# Shaping a minibinder against nucleoside 2-deoxyribosyltransferase

The target is nucleoside 2-deoxyribosyltransferase from Gammaproteobacteria.

Target sequence: MCQRYSGRVSGNRKVYLAGPFFTLAQLWLVEQAQRNLSDLGLDVFSPYHRVGHGTADEVVEKDLDAIRQADIVFAIGDALDSGTIYEVGYARARGIPVVFYAENESEGDLKMMEGSGCILSADYVTAIYKTLWVAAQK

Starting binder sequence: DRKEELKDELFILMARFLKLLSPEDRERYKEKAKNGDLEGRALYIVSEVLEAEDEGEDTEELEEEFDETVDEAEEAMN

In silico complex, binder last:
Amino acid sequence: MCQRYSGRVSGNRKVYLAGPFFTLAQLWLVEQAQRNLSDLGLDVFSPYHRVGHGTADEVVEKDLDAIRQADIVFAIGDALDSGTIYEVGYARARGIPVVFYAENESEGDLKMMEGSGCILSADYVTAIYKTLWVAAQK
Amino acid sequence: DRKEELKDELFILMARFLKLLSPEDRERYKEKAKNGDLEGRALYIVSEVLEAEDEGEDTEELEEEFDETVDEAEEAMN
Repeated sequence: MCQRYSGRVSGNRKVYLAGPFFTLAQLWLVEQAQRNLSDLGLDVFSPYHRVGHGTADEVVEKDLDAIRQADIVFAIGDALDSGTIYEVGYARARGIPVVFYAENESEGDLKMMEGSGCILSADYVTAIYKTLWVAAQK
Repeated sequence: DRKEELKDELFILMARFLKLLSPEDRERYKEKAKNGDLEGRALYIVSEVLEAEDEGEDTEELEEEFDETVDEAEEAMN
């Protein structure tokens, strides 16, 4: 092998991307995370699929099924969106690794994520390479 | 060997990530990674390999350091 990075990563690791997109800033971050993870060759299931889709039953079932199949969850934790927190709790109950990226939340508000074994990061780049580390092990 | 495959795959993924960053972002974030945990140091070493390749320099020692760093990080996780 001439160069190590000229090789291949075997298989497609599945990432469930959890995060809100009610504000323009939230949407931008979700789109950035989706793009970064996809460009790295990961198979990303993204909350953006919910744009224009209405029924709670259809959304929840699709999302929980995607979480069950995921190798890891990348969660955008800032604002502590209830849907995101629910999905993180579901993932951890099923033993699926979670990287929980949050810059602006207090340690007290993050205690459940820490105690349930989430990989916490207040730094986006750290959140990404922690995700890569876990994905490579799958 | 599964350990060898892990090191190769981590290297590839980290190199891809660094290449997505602008030169300015790469420089800024590699310093954060260097001062972080063992996984961050692994990312930093990959950045050094990429720079050495761009300059036509030998990468063998850096790649060995990457391998050792991955091994150390795996042991710390267990």

All structures and binding outcomes here come from computation, and none has been measured.

## Helix 1 and the surface from target Val125 to Trp133

If F11L and F17K are introduced into the starting binder, the predicted verdict is severe impairment, and the start remains the incumbent, or best design so far. Binder Phe11 rests against target Arg4 and Tyr5, while binder Phe17 sits among target Leu40, Val125, Ile128 and Leu132. The variant cannot be placed reliably on the target. A charge in that hydrophobic patch is a plausible cause, although the paired swaps cannot be separated.

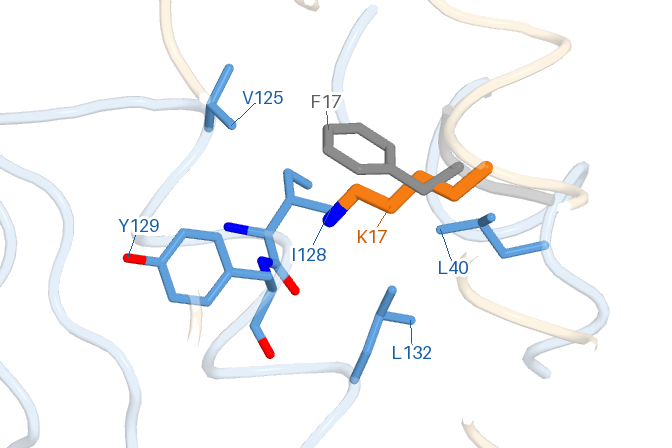
F17K, overlaid on the earlier pose, with the old side chain gray, the new one orange, and target Leu40, Val125, Ile128, Tyr129 and Leu132 blue. Dashes in these pictures mark polar contacts in a single prediction; the text goes by what most predictions agree on, which may be fewer bonds.

Owing to D37P and A73S, the modelled complex weakens, and both swaps are dropped. Asp37, in a binder loop, forms a salt bridge with target Lys130, and Ala73 on binder helix 4 lies against target Trp133. No dependable arrangement emerges for the variant. Either swap could be responsible: proline removes the charge and constrains the loop, while serine adds polarity to a nonpolar contact.

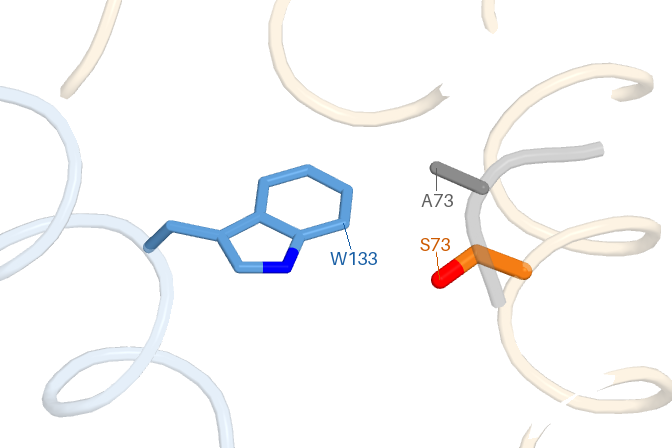
A73S beside target Trp133.

Benchmarked against the incumbent, the variant with F17Y and L43W ranks far lower for predicted binding. Its position on the target is uncertain. Tyrosine may bury an unpaired hydroxyl in the patch that binder Phe17 occupies, and tryptophan may be too bulky where Leu43, on binder helix 3, meets target Tyr129.

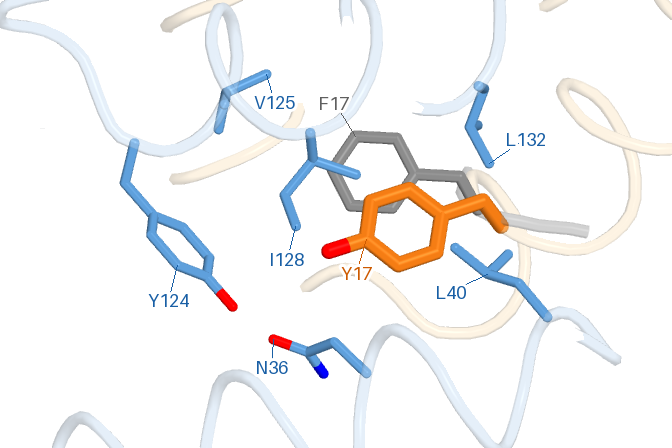
F17Y, overlaid on the earlier pose, among target Asn36, Leu40, Tyr124, Val125, Ile128 and Leu132.

Together, A33Y and E39F are expected to disfavor complex formation strongly. Ala33 on binder helix 2 only grazes target Tyr129, but Glu39 on helix 3 lies across target Tyr129 and Trp133 and pairs with target Lys130. The variant finds no well-defined binding mode. Phenylalanine cannot keep the salt bridge, and the added rings may crowd an already aromatic surface.

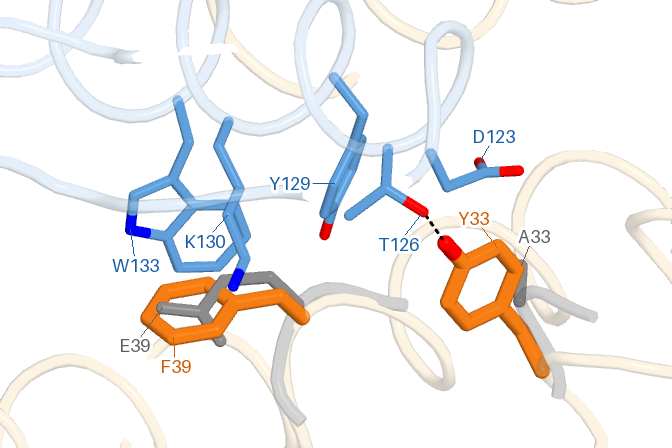
E39F and A33Y near target Asp123, Thr126, Tyr129, Lys130 and Trp133.

If L10R and K19R are made on binder helix 1, the prediction is impaired binding, so the incumbent stays. Like Leu10, binder Arg10 touches target Trp133 and Ala136, and it adds a hydrogen bond to the Trp133 backbone. Binder Arg19 gives up the contact that lysine makes with target Tyr5. That loss, or the cost of partly burying a charge at position 10, may outweigh the new bond.

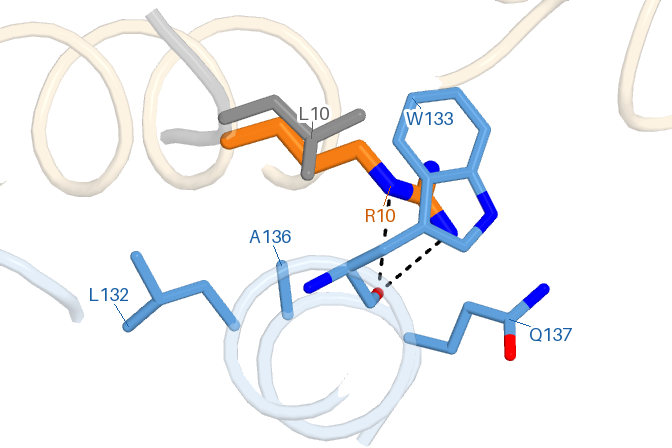
L10R among target Leu132, Trp133, Ala136 and Gln137.

## The flanks at target Val125 and Tyr5

With Y29F, the computed complex holds about as well as before, and the swap is not adopted. Either ring at this position on binder helix 2 leans on target Val125, which suggests that the hydroxyl contributes little.

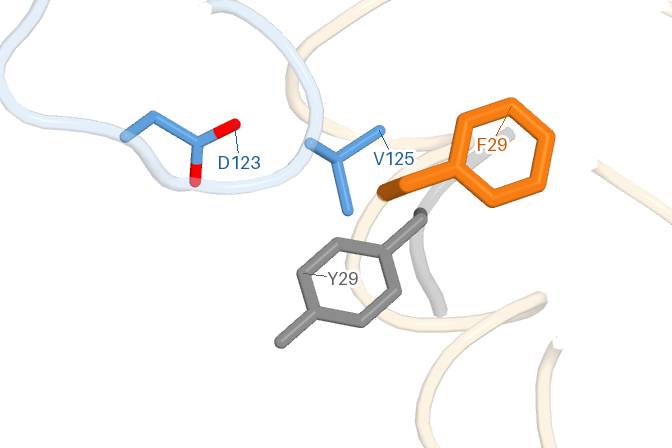
Y29F beside target Asp123 and Val125.

Set against the incumbent, the F11I variant ranks about equally for predicted binding and does not replace it. Isoleucine preserves the contacts with target Arg4 and Tyr5, so an aromatic ring seems unnecessary here. Nearby, binder Val49 gains contact with target Tyr5 as binder Lys19 loses it, and binder Glu63 forms a salt bridge with target Arg4.

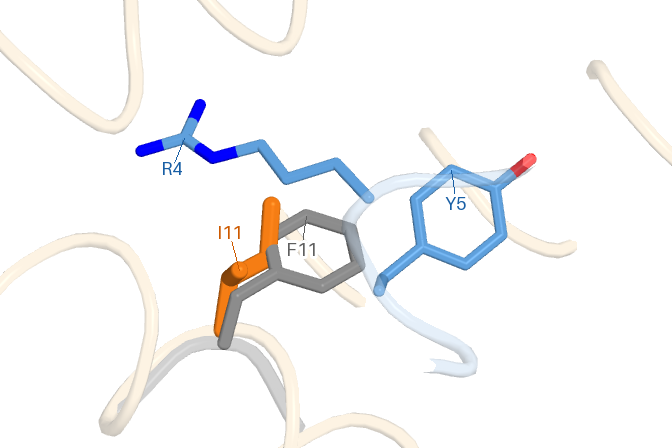
F11I beside target Arg4 and Tyr5.

The combination of L43R and E63D likely disfavors complex formation, by a wide predicted margin. Binder Leu43 covers target Tyr129, whereas Glu63 on binder helix 4 only brushes target Arg4. The variant has no trustworthy bound structure to inspect. Putting a charge in place of leucine may spoil the nonpolar packing, though the shorter acid at position 63 could also contribute.

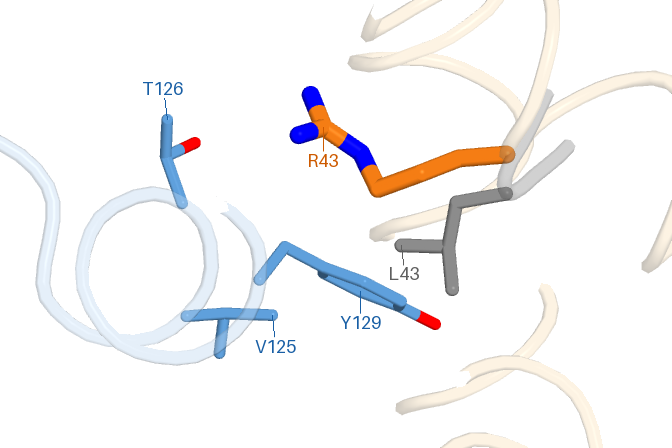
L43R near target Val125, Thr126 and Tyr129.

If E53Q is introduced on binder helix 3, the computed verdict is essentially no change, and the starting design remains the incumbent. Binder Glu53 touches and hydrogen-bonds to target Tyr5, while the neutral glutamine bonds to the backbone of target Cys2 instead. Neither the charge nor the particular partner appears essential.

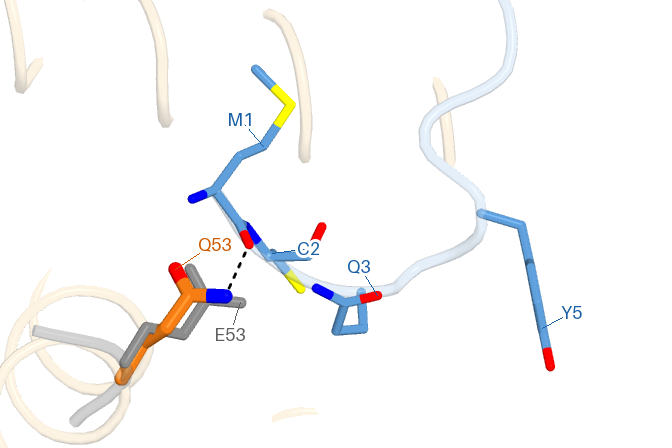
E53Q near target Met1, Cys2, Gln3 and Tyr5.

## The site between target Val9 and Leu132

Owing to L13Y, the predicted complex strengthens greatly, and this variant becomes the incumbent. Leu13 on binder helix 1 touches target Val9 and Leu132. Tyrosine keeps those contacts, extends to target Leu42 and Ala136, and hydrogen-bonds to target Arg13. Elsewhere, binder Met77 settles against target Trp133.

Because the swap stands alone, the gain belongs to it. The site appears to offer more room than leucine fills, with nonpolar walls that suit a ring and a polar partner within reach.

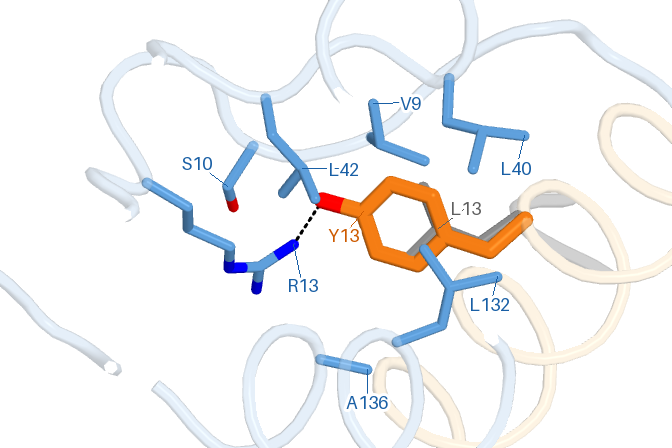
L13Y among target Val9, Ser10, Arg13, Leu40, Leu42, Leu132 and Ala136.

## The charged edges at target Asp123 and Arg4

Benchmarked against the new incumbent, the K32D variant ranks lower for predicted binding and is set aside. Lys32 on binder helix 2 forms a salt bridge with target Asp123, whereas aspartate hydrogen-bonds to target Thr126 and Tyr129. Reversing the charge probably costs a useful attraction. It may also shift the binder, since the hydrogen bonds from binder Tyr13 to target Arg13 and from binder Arg2 to the target Ala136 backbone disappear.

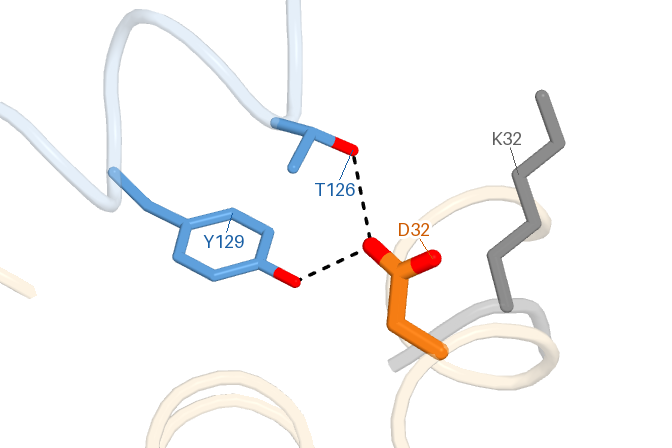
K32D beside target Thr126 and Tyr129, with the old binder overlaid on the new pose.

In combination, Y29R and E53L are expected to disfavor complex formation, and neither is kept. Binder Arg29 retains the contact with target Val125 and adds a salt bridge to target Asp123. Binder Glu53, which now touches target Met1 and bonds to the Cys2 backbone, gives way to a leucine against target Tyr5. Binder Phe11 and Ala15 lose touch with target Cys2 and Tyr5, respectively. This rearrangement may cost more than the salt bridge returns, but neither swap is tested alone.

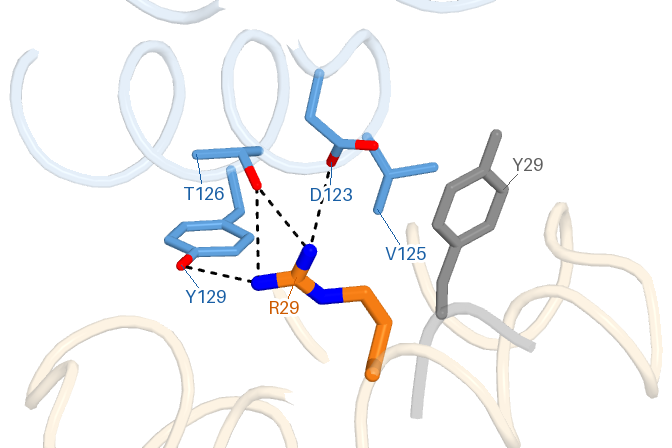
Y29R near target Asp123, Val125, Thr126 and Tyr129.

If F66M is made on binder helix 4, the predicted result is a large impairment, so the phenylalanine stays. Binder Phe66 scarcely reaches target Arg4, and methionine makes no lasting target contact, so their direct contacts do not explain the result. The ring may instead brace the binder's helices. Consistent with a wider shift, binder Asp8 loses its salt bridge to target Arg4 and binder Arg2 its bond to the target Ala136 backbone, while binder Leu38 comes against target Trp133.

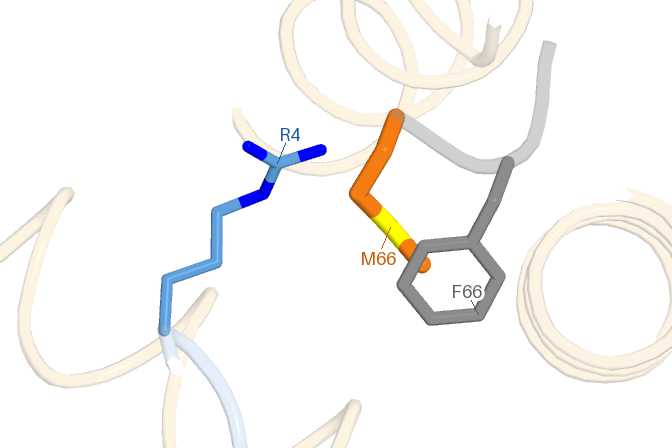
F66M near target Arg4.

## Helix 1 and the loop around target Ser10

Owing to L6I and E9D, the modelled complex strengthens, and both swaps join L13Y in the incumbent. Binder Ile6 meets target Ala136 and Gln137, as leucine does. Binder Asp9 keeps glutamate's contact with target Val9, its hydrogen bonds to the backbone and side chain of target Ser10, and its salt bridge to target Arg13. It also nestles against Ser10.

The shorter acid may hold this polar network with less loss of flexibility, but the credit belongs to the pair. Contacts shift elsewhere too: binder Met14 gains target Tyr129, while binder Phe17 leaves target Leu40 and binder Tyr29 leaves target Val125.

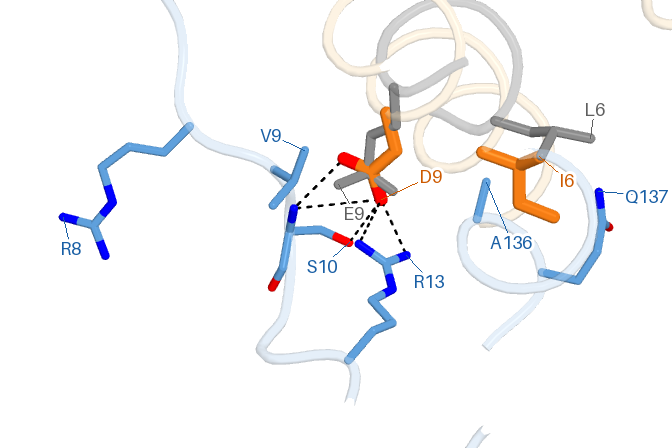
E9D and L6I near target Arg8, Val9, Ser10, Arg13, Ala136 and Gln137.

## The rings of target Tyr5, Tyr129 and Trp133

Compared with this incumbent, the variant carrying F11I and Y29F ranks about equally for predicted binding and is not carried forward. Binder Ile11 again touches target Arg4 and Tyr5. Binder Phe29 lacks the hydrogen bond that Tyr29 now makes to target Thr126, but it keeps target Tyr129 and regains target Val125. As with the single swaps, nonpolar bulk seems sufficient.

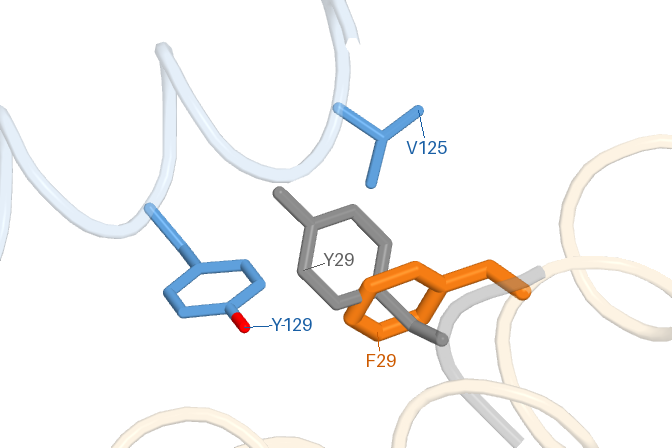
Y29F beside target Val125 and Tyr129, with the old binder overlaid on the new pose.

Pairing F11I with M14R is predicted to disfavor complex formation sharply. Met14 on binder helix 1 lies against target Tyr129 and Trp133, and the variant yields no convincing placement. Since F11I is tolerated both alone and with Y29F, suspicion falls on M14R, which probably forces a charge into a sheltered site suited to methionine.

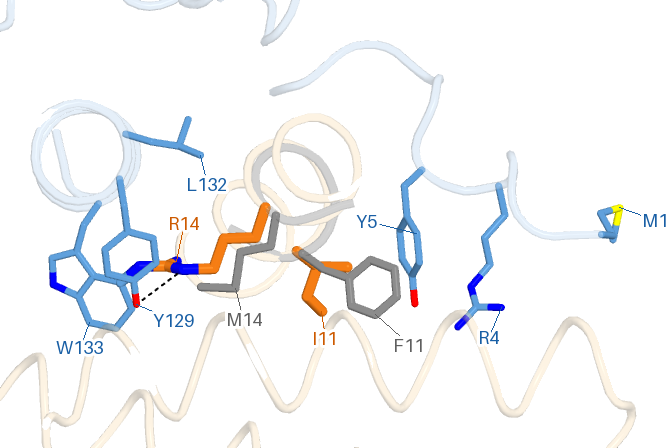
M14R and F11I with target Met1, Arg4, Tyr5, Tyr129, Leu132 and Trp133.

If E4Y and A15V are introduced on binder helix 1, the computed verdict is impairment, and the incumbent stands. Binder Glu4 only skims target Arg4, and tyrosine finds no stable partner. Binder Val15 reaches target Tyr5, which Ala15 no longer steadily touches. However, binder Ile6 loses target Ala136, and binder Ile12 trades target Arg4 and Gly7 for Tyr5. The added bulk may nudge the helix out of position.

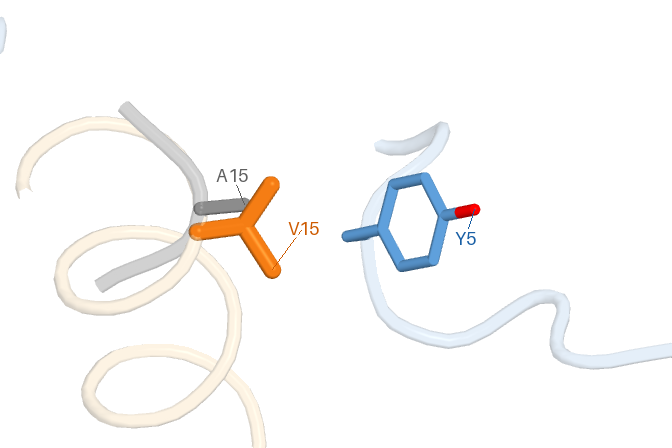
A15V beside target Tyr5.

## The target's C-terminal end

Owing to E5R and G40A, the predicted complex strengthens, and both swaps are kept. Like Glu5, Arg5 on binder helix 1 touches target Ser10, but it also hydrogen-bonds to the backbone of target Ala136 and Lys138. It seems to take over from binder Arg2, which loses its bond to Lys138, and it replaces Arg2 near the like charge of target Arg13. Ala40 makes only glancing contact with target Tyr129, where glycine has no steady contact, and may stabilize binder helix 3. The separate contributions are unknown.

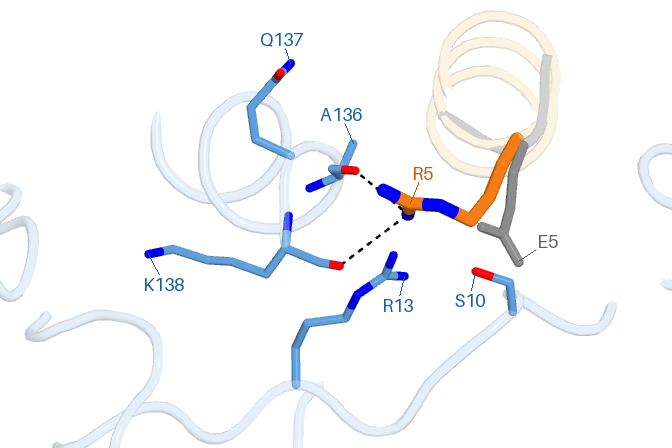
E5R near target Ser10, Arg13, Ala136, Gln137 and Lys138.

## The interface as a whole

The best design carries E5R, L6I, E9D, L13Y and G40A. It ranks far above the start for predicted binding, and its interface is modelled with confidence.

Final binder sequence: DRKERIKDDLFIYMARFLKLLSPEDRERYKEKAKNGDLEARALYIVSEVLEAEDEGEDTEELEEEFDETVDEAEEAMN

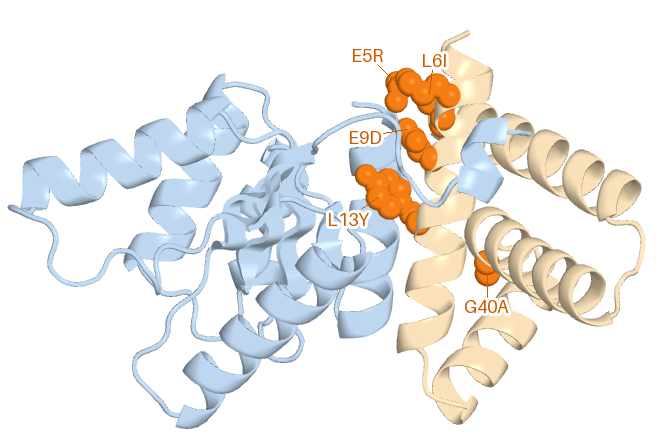
The final complex, with the target pale blue, the binder pale orange, and side chains that differ from the start as orange spheres.

The predictions favor an interface carried by binder helix 1. The clearest preference is tyrosine at position 13, filling the space between target Val9, Leu42, Leu132 and Ala136 while bonding to target Arg13. Around it, binder Leu10, Met14, Phe17 and Leu43 supply nonpolar side chains to the target surface from Val125 to Ala136. Every variant with a positive charge at one of these positions is predicted to bind less well, though each also carries another swap.

At the edges, the predictions favor complementary polar groups: binder Asp9 facing target Ser10 and Arg13, binder Arg5 reaching the target's terminal backbone, and binder Glu39 facing target Lys130. The evidence comes from paired swaps, with Ile6 accompanying Asp9 and Ala40 accompanying Arg5. The binder tolerates isoleucine at position 11, phenylalanine at 29 and glutamine at 53.

The changes to avoid are charges in the nonpolar center, an acid at binder position 32 near target Asp123, and methionine in place of binder Phe66, whose ring appears to matter despite lying almost outside the interface.